# Minibinder mutations against a bacterial DUF1488 domain-containing protein

The target was a bacterial DUF1488 domain-containing protein.

Target sequence: MSQFIGAFEVTSKLTGQTYPCRFSHMWNGIATRHADTIDTKFFVDGQALVVGLAHTAFVKFREKTGRDLTDREASFVAAEYLRERLEEADVRPLYDVAHNDVLRLITQVGIK

Starting binder sequence: PTLEELQDELLSKLWKLMRVFYQYYNKVKASGNETKAFKEDFQKYDDHTLRLIAVYETDDKELFIKRIKENDELMVELKKLIN

Structure prediction before any mutation:
Amino acid sequence: MSQFIGAFEVTSKLTGQTYPCRFSHMWNGIATRHADTIDTKFFVDGQALVVGLAHTAFVKFREKTGRDLTDREASFVAAEYLRERLEEADVRPLYDVAHNDVLRLITQVGIK
Amino acid sequence: PTLEELQDELLSKLWKLMRVFYQYYNKVKASGNETKAFKEDFQKYDDHTLRLIAVYETDDKELFIKRIKENDELMVELKKLIN
Repeated sequence: MSQFIGAFEVTSKLTGQTYPCRFSHMWNGIATRHADTIDTKFFVDGQALVVGLAHTAFVKFREKTGRDLTDREASFVAAEYLRERLEEADVRPLYDVAHNDVLRLITQVGIK
Repeated sequence: PTLEELQDELLSKLWKLMRVFYQYYNKVKASGNETKAFKEDFQKYDDHTLRLIAVYETDDKELFIKRIKENDELMVELKKLIN
């Protein structure tokens, strides 16, 4: 992945509602909320929300593969989690993505 | 450069800085030696991160260029601390 995720669309299977989504930027959660996370900001139907990825999963990925996950790859991982939540009509201002879910999503989006 | 190009550049550079800072942070935490110097470095990194979050609420290209330069300077300083 050589580009950030950018813009995408999700349709909820529960409600039929369509959510236009776009990625904005990312930072460490320590600075803003004292969480050991990589936080990503999306706009969903014009509303800002945050997907926080457990940093320990990034450490585990490095241990298993010998390379660091990239910022662009992290944006795809966060977007995949957001897609799963919006398909279930689960809209929140903040999603905390646990270690095992981050690792699962890395595989699910095709990162090796 | 376009605003989007500056945004992408700053994100990329912050990502690299963040990884170097985590190396330093974890080293200090493992030793249990959180000196005054470390607390000052941590505050500097936090303040930088908060300014980066704020600049993304603007379309001010010159401010993005300034933040990129500050990120580069902080990266040089951090690399000295972990070597």

All structures and binding outcomes here were predictions from modelled interfaces, not measurements.

## L11->Q

Binder L11, in helix 1, lay against target F4, F23, H25 and M26. The mutant ranked far better than the starting design and became the baseline. Q11 gave up target F23 but kept the other contacts and hydrogen-bonded to the M26 backbone. Its amide probably helped by satisfying a polar group that leucine could only cover.

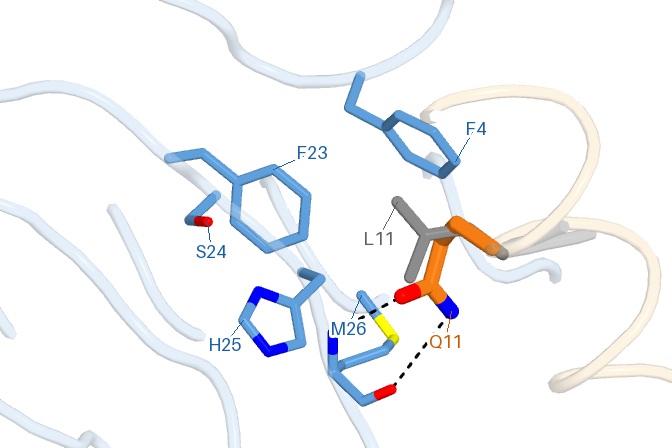
L11->Q beside target F4, F23, S24, H25 and M26, with the old side chain gray, the new one orange and target residues blue. Dashes in these pictures mark polar contacts in a single prediction; some don't hold up in repeat predictions, and the text doesn't count them.

## S12->M, M18->A, R19->E and D46->N

In helix 1, S12 grazed target Q3 and D71, M18 contacted target W27 and N28, and R19 hydrogen-bonded to target H55 and paired with D68. In helix 2, D46 touched target A31. This mutant scored far below the baseline and was dropped. M12 had no lasting contact, A18 hardly reached target N28, E19 sat near target D68, and N46 retained target A31. Lost packing and charge repulsion were plausible causes, though their effects could not be separated.

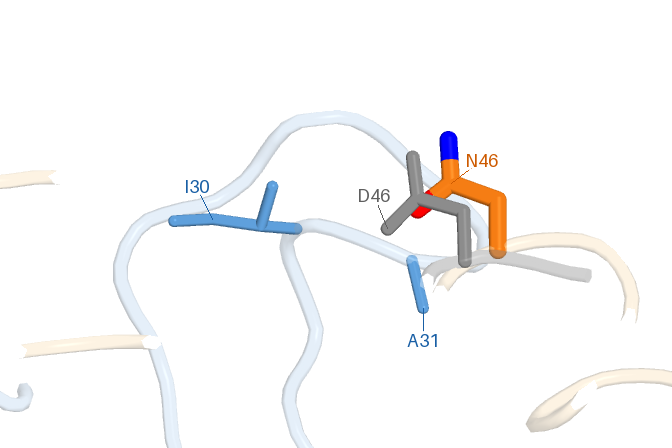
D46->N with target I30 and A31.

## Q11->N, Y22->A, F42->W and E57->F

Binder Q11 held target F4, H25 and M26, while Y22, also in helix 1, met target H55. In helix 2, F42 touched target I30 and E57 formed a salt bridge with target K41. The combination ranked far worse and was discarded. It could not be placed reliably on the target, so no particular mutation could be blamed.

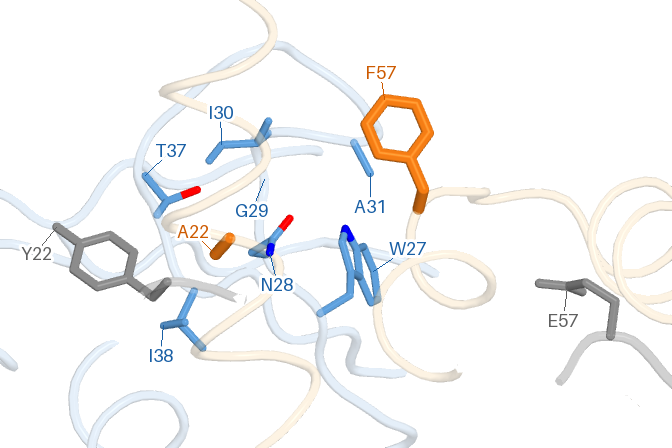
Y22->A and E57->F laid onto the earlier design's pose, with target W27, N28, G29, I30, A31, T37 and I38.

## S12->W

Binder S12 made only glancing contact with target Q3 and D71. With tryptophan there, the design ranked far lower, and serine stayed. No dependable binding pose emerged; the large indole may simply have lacked room.

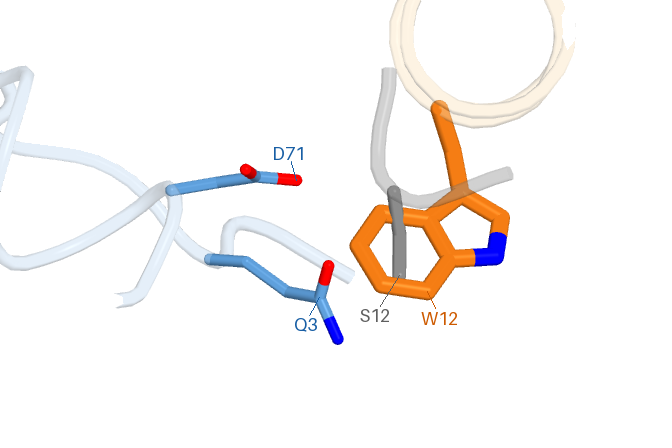
S12->W near target Q3 and D71.

## R19->L

Binder R19 formed a hydrogen bond with target H55 and a salt bridge with target D68. The mutant scored above the baseline and replaced it. L19 lost both interactions and only brushed target D68, so the contacts did not explain the gain. Arginine's polar interactions may not have repaid the cost of desolvating and immobilizing it.

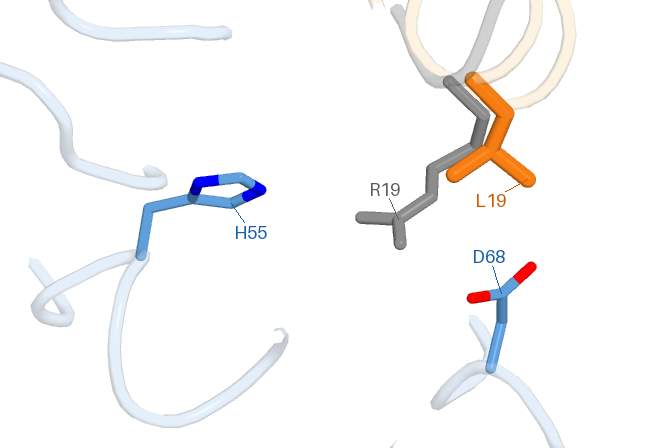
R19->L with target H55 and D68.

## W15->H

From helix 1, W15 spread across target M26, I38, F58, T70, D71 and A74. Histidine ranked far worse and was not kept. The mutant's placement was uncertain, but the smaller, more polar ring probably could not fill this partly hydrophobic site.

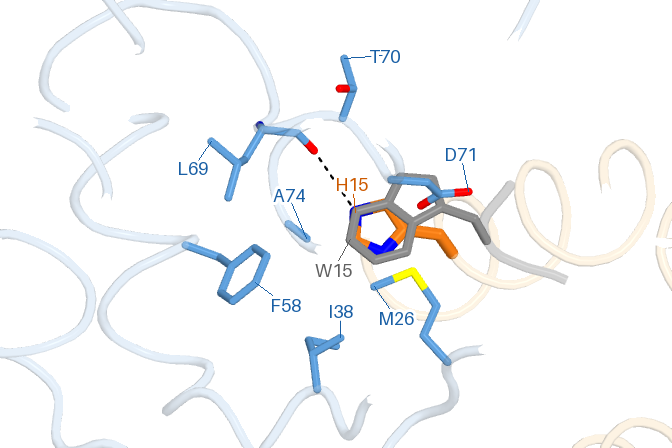
W15->H among target M26, I38, F58, L69, T70, D71 and A74.

## L50->F

Binder L50, in helix 2, rested on target A31. The mutant ranked lower, leaving the baseline unchanged. F50 touched target T32 instead, binder Y45 picked up target A31, and binder Y22 lost a hydrogen bond to target N28. The bulkier ring may have shifted the neighboring contacts unfavorably.

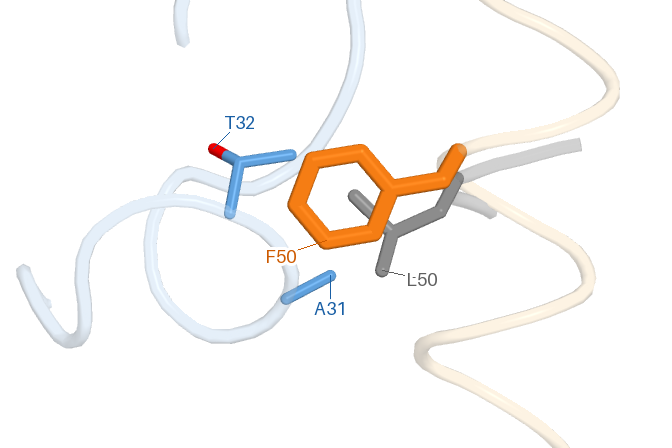
L50->F beside target A31 and T32.

## M18->S

Binder M18 lay against target N28 and I38. Serine scored far below the baseline and was rejected. S18 scarcely reached target N28, and nearby contacts rearranged, with binder Y22 switching its hydrogen bond from target N28 to H55. Methionine's long nonpolar side chain probably filled space that short residues left empty, consistent with the earlier mutant containing A18.

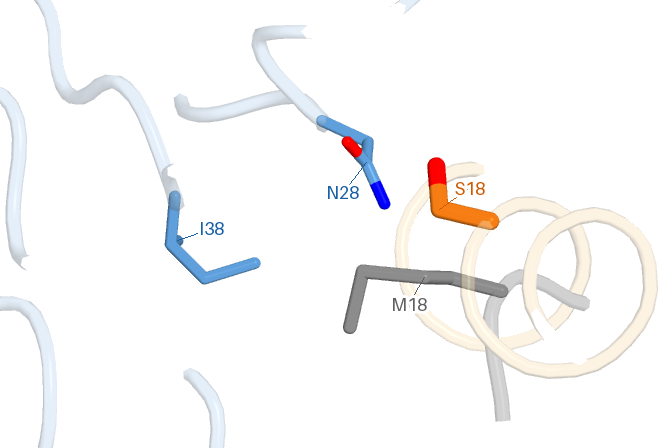
M18->S with target N28 and I38.

## D46->K

Binder D46 sat against target A31. Reversing its charge gave a mutant that ranked far higher and became the baseline. K46 still touched target A31 and made no salt bridge. Elsewhere, binder S12 gained a hydrogen bond to target R72, binder Y45 reached target N28, and binder L50 loosened from target A31. Lysine's charge or greater helix propensity may have improved the overall fit, but its own contact did not explain the gain.

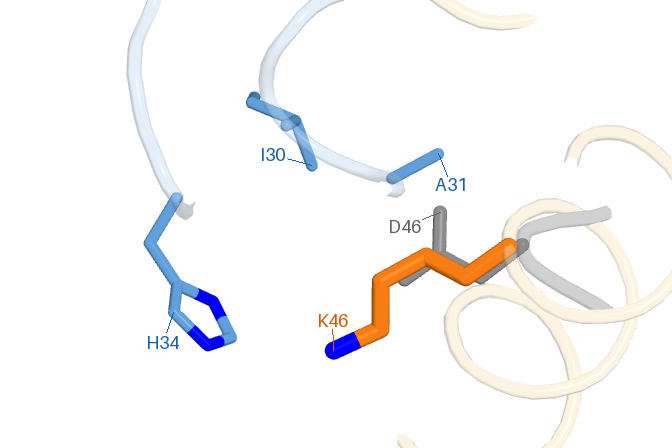
D46->K near target I30, A31 and H34.

## I53->V

Binder I53, in helix 2, leaned on target W27. The mutant ranked about level with the baseline and was not adopted. V53 kept that contact, suggesting that a smaller branched hydrophobe sufficed. Binder T49 lost target W27, while gains elsewhere included a hydrogen bond from binder W15 to the target L69 backbone.

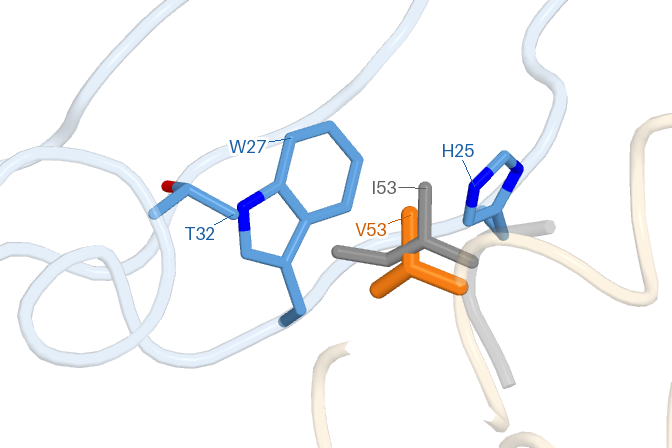
I53->V with target H25, W27 and T32.

## Q23->D

Binder Q23, in helix 1, had no persistent contact with the target. Aspartate ranked worse, so the baseline stood. D23 formed a salt bridge with target R62 and binder L19 settled against target D68, but binder S12 lost its hydrogen bond to target R72. The new charge pair may have been worth less than what it disturbed.

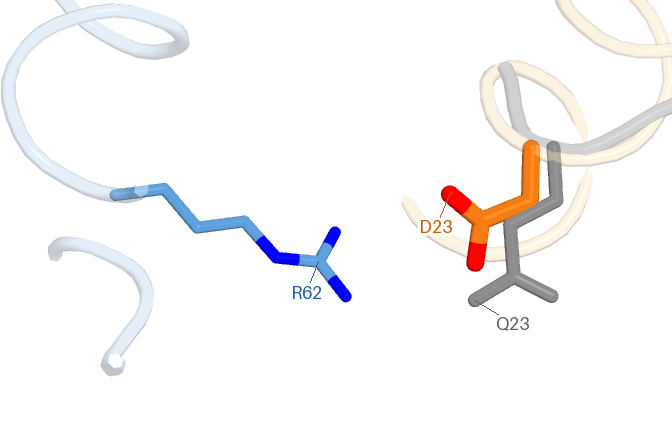
Q23->D beside target R62.

## L14->Y, V20->K, N26->V and I53->P

Binder L14, in helix 1, and I53 both contacted target W27; V20 and N26, also in helix 1, had no regular target partner. Together the mutations scored far below the baseline and were set aside. Y14 kept target W27 and hydrogen-bonded to the N28 backbone, but K20, V26 and P53 made no lasting contact, and binder Q11 lost packing against target H25 and M26. Proline, which interrupts a helix's backbone hydrogen bonding, was the likeliest cause, although it was never tested alone.

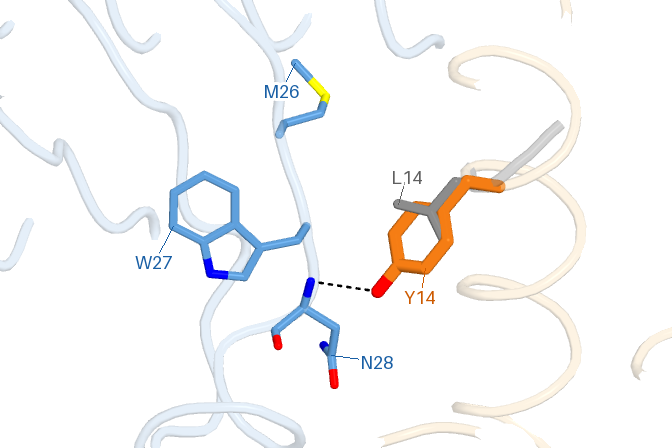
L14->Y with target M26, W27 and N28.

## L14->Y, Q23->D, N26->V and L50->K

Binder L14 touched target W27, binder Q23 and N26 had no stable target contacts, and binder L50 skimmed target A31 and T32. This set ranked better and was carried forward whole. Y14 again added a hydrogen bond to the target N28 backbone, and D23 paired with target R62. V26 stayed unengaged, and K50 remained marginal. Binder W15 gained a hydrogen bond to the target L69 backbone, while binder Y22 moved from target N28 to D36.

No single mutation could take the credit, and D23 alone had ranked worse. Y14 and V26 were evidently tolerated here, which strengthened the suspicion against P53 in the preceding mutant.

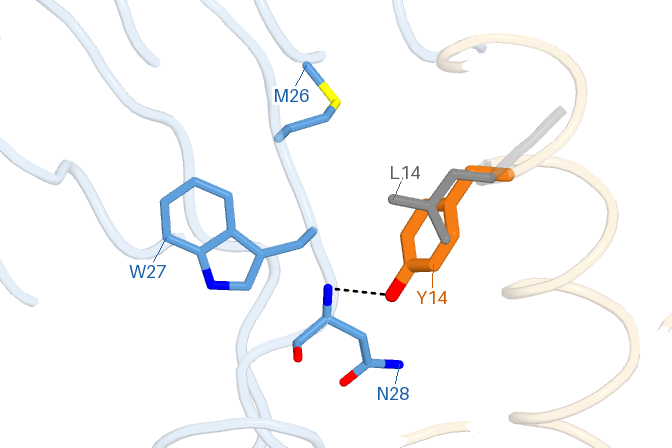
L14->Y alongside target M26, W27 and N28.

## I53->V with Y14 present

In the updated baseline, binder I53 still met target W27. Valine again made little difference to the ranking, and isoleucine was retained. V53 preserved the contact, although binder Q11 lost target H25. Isoleucine's extra carbon appeared dispensable in both backgrounds.

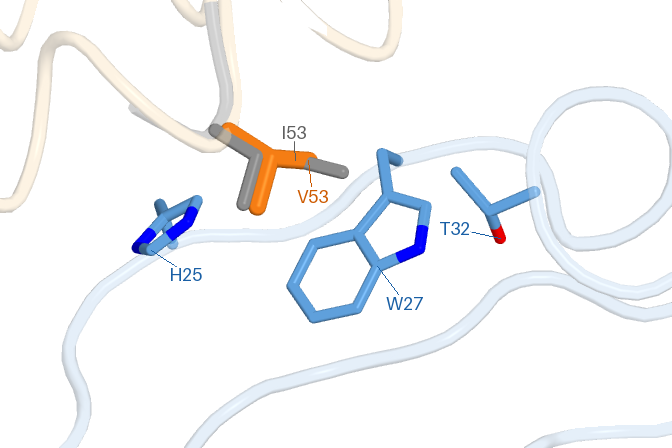
I53->V near target H25, W27 and T32.

## W15->N

Binder W15 covered target M26, I38, F58, L69, T70, D71 and A74 and hydrogen-bonded to the L69 backbone. The mutant ranked far lower and was dropped. N15 reached only target M26 and D71, hydrogen-bonding to the latter, and binder D8, S12 and L19 also lost contacts. As with histidine, a smaller polar group apparently could not replace the broad indole surface.

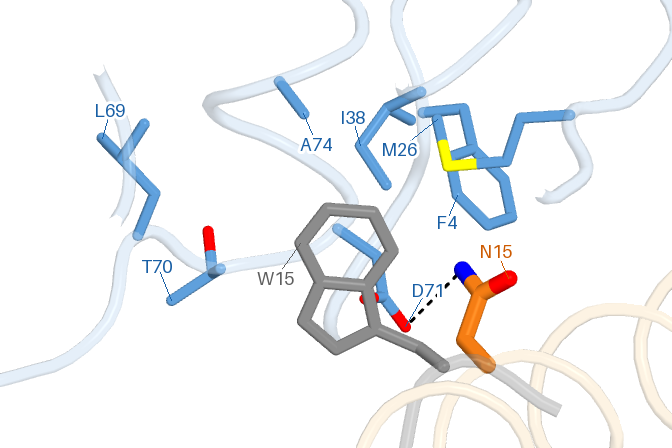
W15->N among target F4, M26, I38, L69, T70, D71 and A74.

## Y56->M

Binder Y56, in helix 2, lay against target H25. Methionine scored about the same as the baseline, which kept tyrosine. M56 maintained the contact, though binder D8 lost target F4. Packing here seemed not to require an aromatic ring.

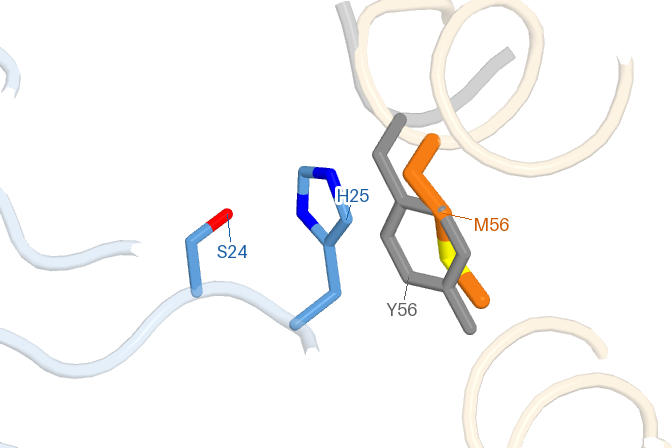
Y56->M beside target S24 and H25.

## T2->S

Binder T2, in the N-terminal loop, had no sustained target contact. The ranking was essentially unchanged, and the mutation was not kept. S2 was equally unengaged, probably because this position lay away from the interface.

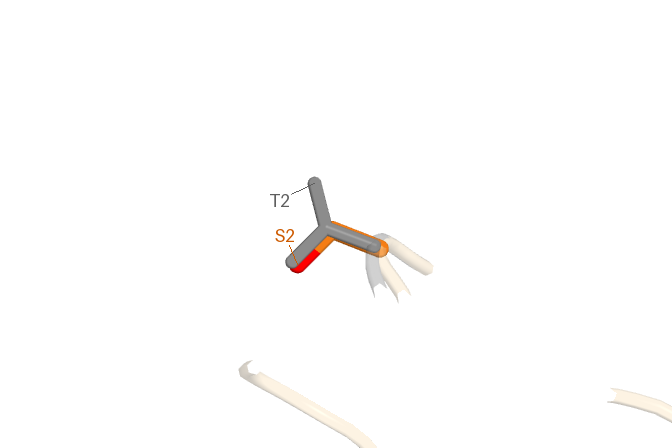
T2->S, with no target residue close enough to be drawn.

## The combined mutations and what the target favored

The best design carried L11->Q, L14->Y, R19->L, Q23->D, N26->V, D46->K and L50->K. It ranked far better than the start, and its interface was predicted with confidence.

Final binder sequence: PTLEELQDELQSKYWKLMLVFYDYYVKVKASGNETKAFKEDFQKYKDHTKRLIAVYETDDKELFIKRIKENDELMVELKKLIN

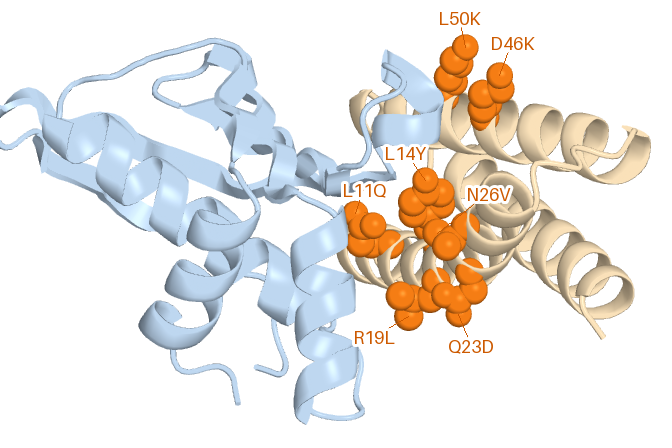
The final complex, with the target pale blue, the binder pale orange and side chains that differ from the start as orange spheres.

The predictions favored an interface anchored by binder helix 1. Position 15 called for tryptophan's large ring across the target patch around M26, I38 and F58, and position 18 for a long nonpolar side chain against target N28 and I38. At position 11, glutamine combined packing with a hydrogen bond to the target backbone. Binder Y14 did likewise, but was supported only as part of a combination. Small serine was preferred to tryptophan at 12, and leucine to arginine at 19.

On binder helix 2, the predictions strongly favored lysine over aspartate at 46, beside target A31. They accepted isoleucine or valine at 53 against target W27, and tyrosine or methionine at 56 against target H25.

The modelled results argued against shrinking binder residues 15 or 18, placing bulky aromatics at 12 or 50 and, less certainly, putting proline in helix 2. Salt bridges alone were a poor guide to predicted binding: the single mutant that removed one with target D68 ranked higher, while the one that added a bridge to target R62 ranked lower.